Student: The site on this DUF2849 domain-containing protein from Alphaproteobacteria mixes greasy side chains, charges and exposed loop backbone. How can an 89-residue minibinder cover the first while satisfying the others?

The target is: MSTLKHKGKGPQAMTANELVSGLNVWMTTDYGWSRDYADALLTEDDDQISIMDETAKAEEFANTVVGAYFIDTVDGKPARYRERFRTHGPSYDTAALINQERV

The starting binder is: SAEEFLEYYGYTPEDFFENLYKYLVNIGGLSEKEAKKISSEIISAFYYGKPSDSVIKAFRKEMRKAIKKVKEPFFPELALSFLELIKNQ

This is the structural model for those sequences.
């Protein structure tokens, strides 16, 4: 029993960036990754949270992802505004602007 | 600012620089020593000044190489834009 494990408010989600692409991803109900926030596991279950933490650490070690961390959710959405931008990822228009600036 | 640019695209500076180091090693194929040298000079430039011309050249070479190699090269494209921002500060 450990009270020092991750402790957040409301259902927790896990997010990171893919190493190779740099795109924002969300841990899914089968403990994989999706670029679509709609696929994110949102949970208050301590056993699921423990699996998410272990999986994220293994995926960082394997260089699949970078910067994995838990966030709080409210009404199915990230509780803080800064994480809400991660649910959209880079916008299609923004990616096009980056490519155009390169040319 | 360069920090605001990174945050808009879903990176803290710490996560961006970790991604950069790992990218240079795992995608770029550089030794850990070479990757550390490039990433450390970019970190220093982010906080304290402009990168050296040699580091700029090496960084661009690696990111341009990655763009040709990787199917979804968002990270190396972002990294090149980031370099331009810190060159001009």
């Amino acid at each position: 029993m450990s009270t020092l494990k991750h402790k957040g408010k409301g259902p927790q989600a896990m997010t990171a960036n893919e190493l190779v692409s740099g795109l924002n991803v969300w841990m899914t109900t089968d403990y994989g990754w999706s670029r679509d926030y709609a696929d994110a596991l949102l949970t208050e279950d301590d056993d699921q949270i423990s699996i998410m933490d272990e999986t994220a650490k293994a995926e960082e070690f394997a260089n699949t992802v970078v910067g994995a961390y838990f966030i709080d959710t409210v009404d199915g959405k990230p509780a803080r505004y800064r994480e809400r931008f991660r649910t959209h990822g880079p916008s299609y228009d923004t990616a096009a602007l980056i490519n155009q600036e390169r040319v | 600012s360069a920090e605001e640019f990174l945050e808009y695209y879903g990176y803290t500076p710490e996560d961006f620089f970790e991604n950069l180091y790992k990218y240079l090693v795992n995608i770029g194929g550089l030794s850990e020593k070479e990757a550390k040298k490039i990433s450390s000079e970019i970190i220093s430039a982010f906080y304290y000044g402009k990168p050296s011309d040699s580091v700029i050249k090496a960084f661009r070479k690696e990111m341009r190489k990655a763009i040709k190699k990787v199917k979804e090269p968002f990270f190396p494209e972002l990294a090149l834009s980031f370099l331009e921002l810190i060159k001009n500060q």

Tutor: We can examine that one change at a time, comparing each variant with the template, the best design so far. All structures and binding outcomes here are computed predictions, not laboratory measurements.

Student: Binder Y23, in helix 2, rests against target L19 and V20 and hydrogen-bonds to the V20 backbone. Is Y23L predicted to outperform the template?

Tutor: No, it underperforms badly, with no reliable docked arrangement. Leucine stays greasy but probably misses tyrosine's reach and hydroxyl.

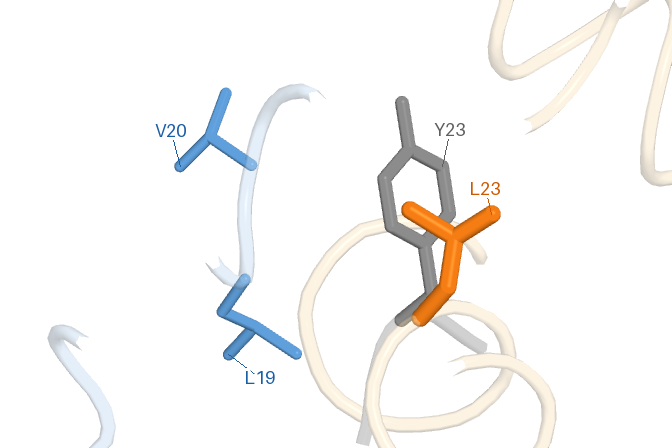
Y23L beside target L19 and V20, with the old side chain gray, the new one orange and target residues blue. Here and below, any dashes link polar atoms that lie close in one sampled model; the description keeps to bonds found in a majority of the models.

Student: Binder T12, in a loop, just brushes target R82. Is T12I expected to bind better, worse or the same?

Tutor: Much worse, and its placement becomes uncertain. So light a contact doesn't explain that; perhaps threonine's hydroxyl helps start the following helix.

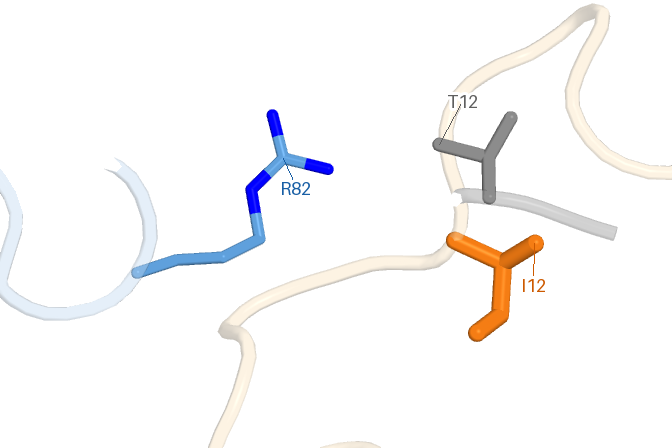
T12I near target R82.

Student: Binder Y8, in helix 1, has no consistent target contact. Would dropping Y8S mean missing a better binder?

Tutor: No, predicted binding declines. Serine only grazes target F85. The ring may support the binder's own fold, and serine is also a poor helix former.

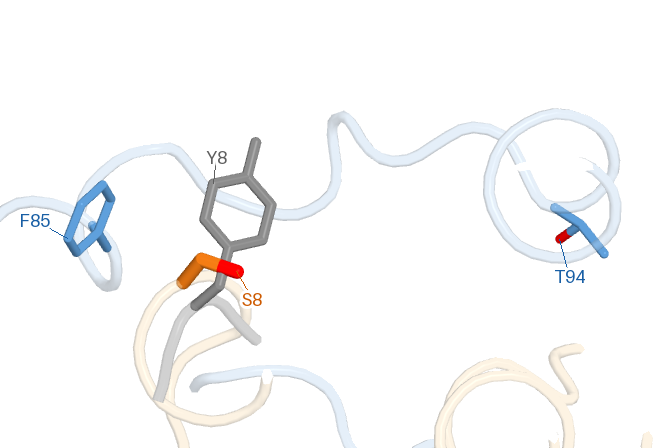
Y8S with target F85 and T94.

Student: Binder E77, in helix 5, lightly meets target I98 and R102. Explain what E77Y does.

Tutor: It leaves predicted binding about unchanged. The tyrosine lies against target L97, I98 and E101, while binder F5 and Y9 reach target L97 and D93, and binder F74 gains a backbone hydrogen bond with target S21. Extra contacts need not bring a net gain.

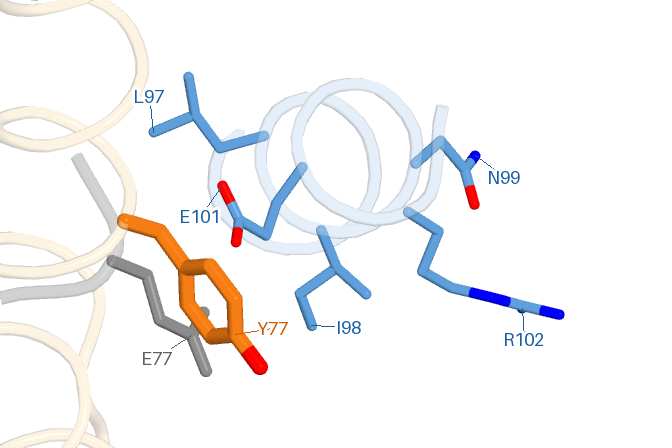
E77Y with target L97, I98, E101 and R102.

Student: Binder E72, in a loop, forms a salt bridge with target R35. Does E72R beat the template?

Tutor: No, it is predicted to fall far behind, without a dependable binding position. Reversing the charge likely turns attraction to R35 into repulsion.

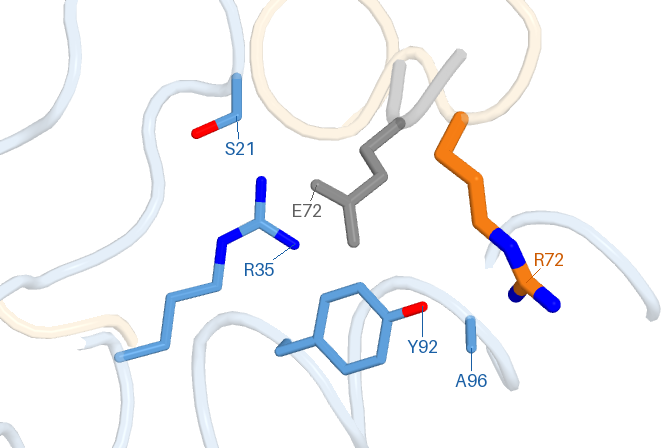
E72R with target S21, R35 and Y92.

Student: Binder N19, in helix 2, touches target L19 and V66 and hydrogen-bonds to the L19 backbone. Is N19Y better, worse or the same?

Tutor: Far worse in the prediction, which finds no convincing complex. Tyrosine may fit poorly here, but without a trustworthy structure the cause stays open.

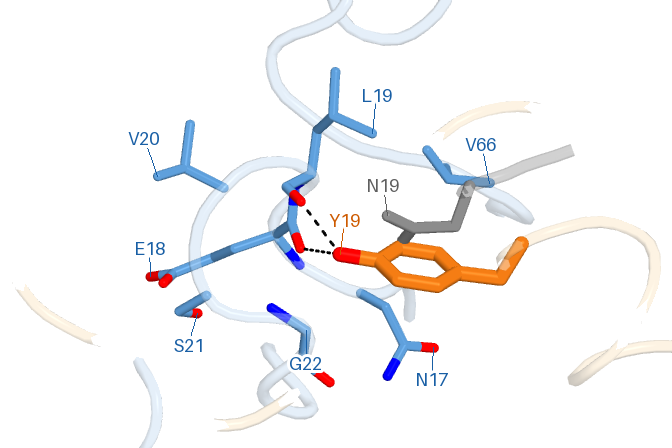
N19Y among target N17, E18, L19, G22 and V66.

Student: I'm tempted to skip E72K, which also replaces the binder's partner for target R35. Would I miss an improvement?

Tutor: No, predicted binding weakens. The bridge disappears and lysine merely skims target Y92, consistent with R35 favoring an acidic neighbor.

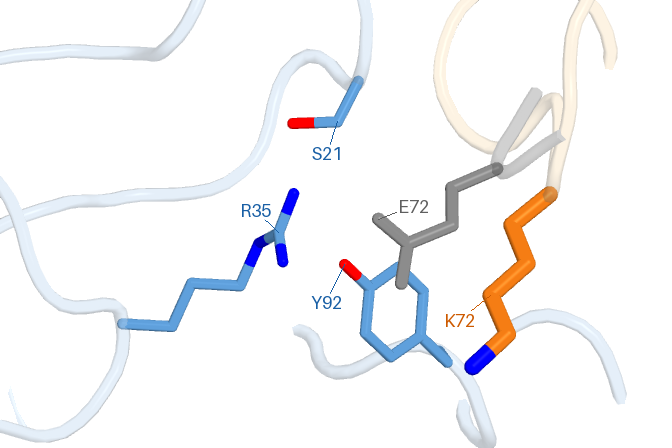
E72K with target S21, R35 and Y92.

Student: Binder Y9, in helix 1, makes glancing contact with target N24 and T94. What does Y9A do?

Tutor: It enhances predicted binding, so Y9A joins the template. Alanine only brushes target N24 and P90, but the binder shifts, bringing its Y8 against target I98 and its F74 against target S91. Removing the ring plausibly lets the surfaces settle together.

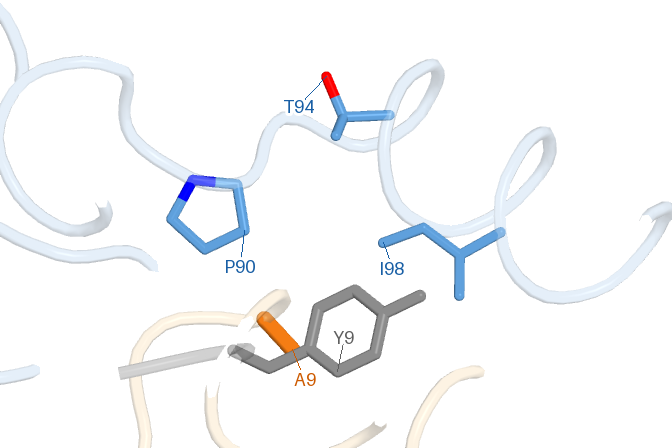
Y9A with target P90, T94 and I98.

Student: Binder Y23 still contacts target L19 and V20, including the V20 backbone. Does Y23N outperform this new template?

Tutor: No, it is predicted to underperform. Asparagine hydrogen-bonds to the target L19 backbone, but binder N19 loses its own bond there, and binder F75 leaves target G22. Like leucine, it may be unable to replace the ring's coverage.

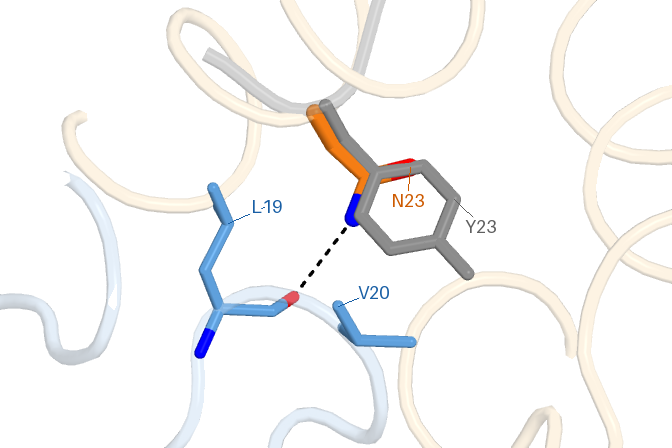
Y23N beside target L19 and V20.

Student: The binder's E72 bridge to target R35 survives the shift. With Y9A present, is E72K better, worse or the same?

Tutor: Much worse by prediction, with no credible docking. Charge repulsion remains the likely reason.

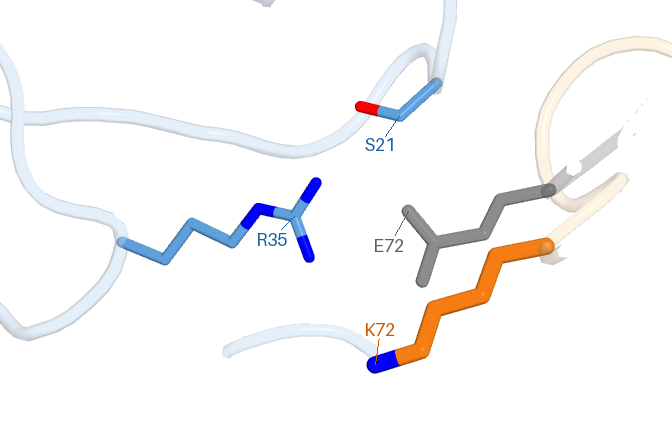
E72K with target S21 and R35.

Student: Binder K22, in helix 2, leans on target L19. Would setting K22Q aside cost me a better binder?

Tutor: No, predicted binding drops sharply. Glutamine still meets L19, so the contacts don't explain it. Lysine's charge may matter, but that is conjecture.

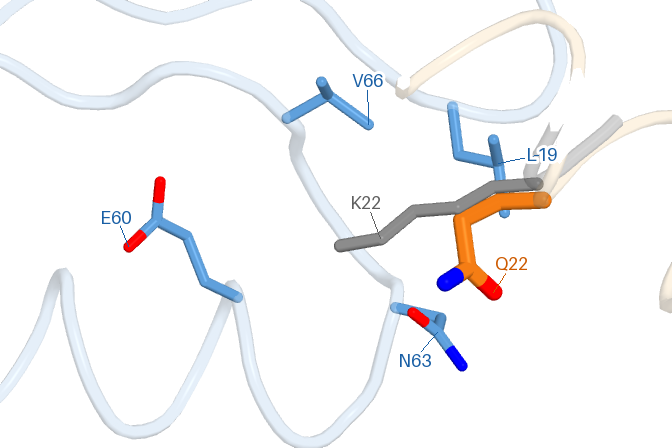
K22Q with target L19, E60, N63 and V66.

Student: Binder F74, in helix 5, nestles against target G22, L23, P90, S91 and A95. Explain the effect of F74W.

Tutor: It impairs predicted binding. Tryptophan keeps G22 and L23 but loses the rest, and binder E72 ends up near the similarly charged target E18. The larger ring probably cannot seat as snugly.

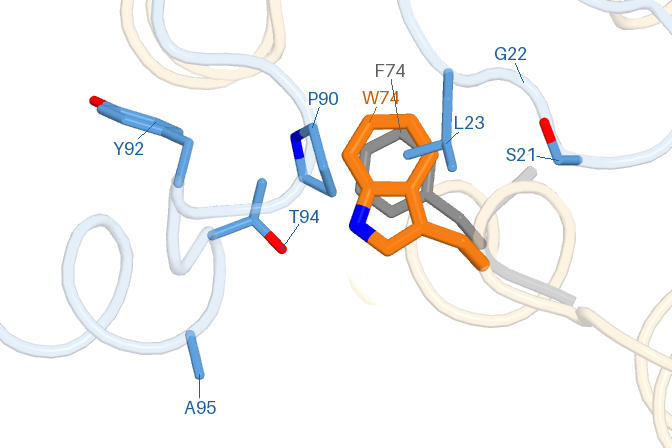
F74W with target G22, L23, P90 and A95.

Student: Binder E77 now rests on target Y92. Does E77K outdo the template?

Tutor: No, they are predicted to perform alike. Lysine makes no lasting target contact. Together with the tyrosine variant, that suggests this position contributes little.

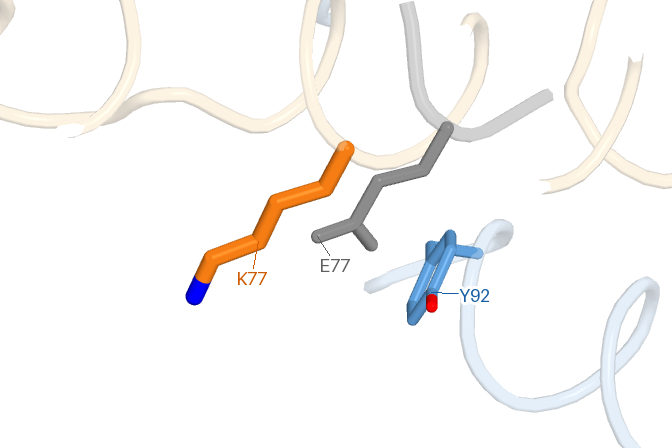
E77K near target Y92.

Student: Binder E18, in helix 2, lies against target V66. Where does E18Q rank?

Tutor: Worse, in predicted binding. Glutamine keeps V66, and binder K22 gains a hydrogen bond to the target E60 backbone, but binder F74 loses target S91. That distant loss might contribute; the local contacts offer no explanation.

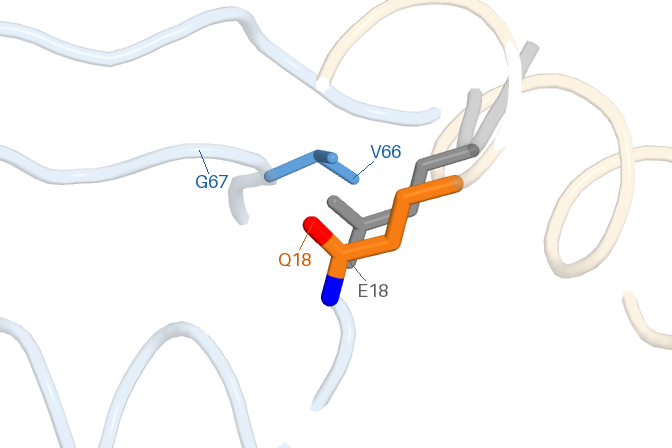
E18Q beside target V66 and G67.

Student: N19F replaces the binder asparagine that touches target L19 and V66 and bonds to the L19 backbone. If I drop it, do I miss a better binder?

Tutor: Yes, keep it: predicted binding improves, and N19F enters the template. The ring spreads across target N17, E18, L19, G22 and V66. Binder Y11 and N26 gain hydrogen bonds to target N17 and N63, respectively. Binder K22 moves to target V66, while both it and binder Y23 leave target L19, and binder Y8 leaves target I98.

Broader packing seems to repay the lost backbone bond. Tyrosine's earlier result could reflect its hydroxyl, but that variant also lacked Y9A, so the comparison isn't clean.

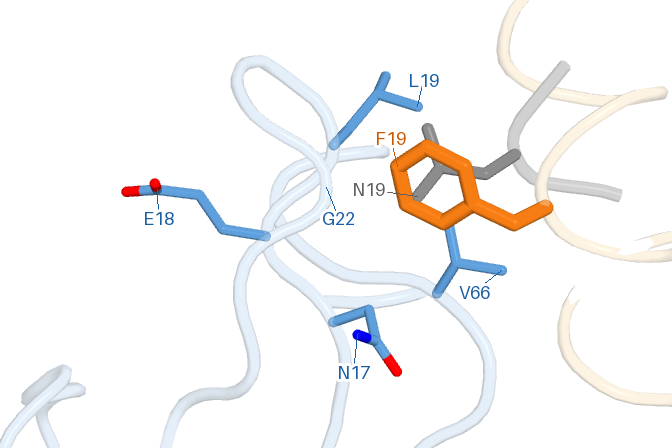
N19F among target N17, E18, L19, G22 and V66.

Student: Binder E18 still touches target V66 and now sits near target E60, another acid. What does E18K do?

Tutor: It leaves predicted binding about the same, so the glutamate stays. Lysine keeps V66 and forms a salt bridge with E60, and binder F5 reaches target I98. An exposed bridge may barely repay the water it displaces. Acidity seems dispensable here on this template, which leaves the glutamine result unexplained.

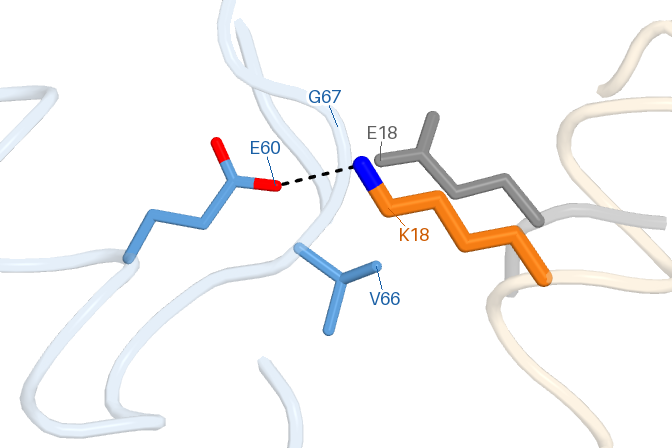
E18K with target E60, V66 and G67.

Student: Binder D15, in helix 2, only grazes target R86. Is D15M predicted to outperform the template?

Tutor: Yes, it outperforms and is carried forward. Methionine lightly touches target N17, Y69 and R86, too faintly to settle why. A flexible, nonpolar chain may be easier to shield from water than aspartate, and it also favors a helix.

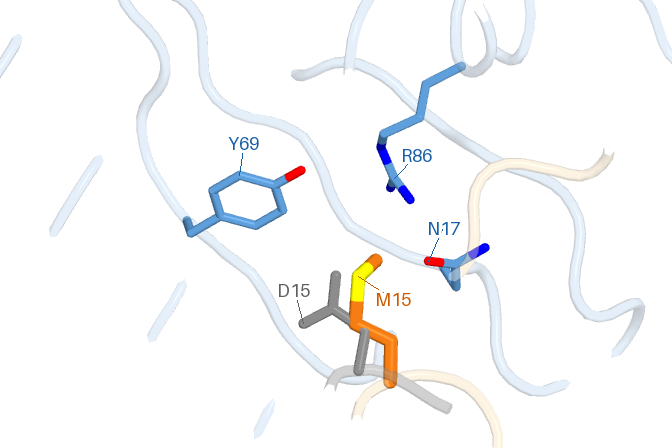
D15M with target N17, Y69 and R86.

Student: Which design is best overall?

Tutor: The one combining Y9A, N19F and D15M. It is predicted to bind far better than the start, with a confidently modelled interface.

Its sequence is: SAEEFLEYAGYTPEMFFEFLYKYLVNIGGLSEKEAKKISSEIISAFYYGKPSDSVIKAFRKEMRKAIKKVKEPFFPELALSFLELIKNQ

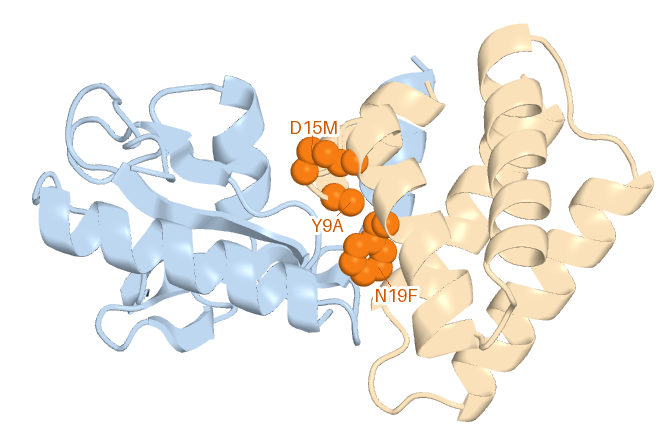
The final complex, with the target pale blue, the binder pale orange and the side chains changed by Y9A, D15M and N19F as orange spheres.

Student: What does this target want from a binder?

Tutor: The predictions favor well-fitted aromatic rings over the target stretch from N17 to L23: binder F19 spanning that stretch and target V66, binder F74 on target G22 and L23, and binder Y11 hydrogen-bonding to target N17 and the G22 backbone. Backbone atoms help too, with binder A9, G10 and F75 bonding to target N24, R86 and S21, respectively. Binder N26 and I27 cover target L19, though neither was varied.

On the binder, they also favor an acid at 72 facing target R35, a small residue at 9 and methionine over aspartate at 15. Retain Y8, which ends up against target F85 and L97, and K22, against target V66. Retain T12 and Y23 too, although neither is a prominent contact in the final complex.

They argue against a positive charge at binder position 72, tryptophan at 74 and glutamine at 18, and caution against tyrosine at 19. Added packing at 77 or a new salt bridge at 18 brings no clear predicted gain.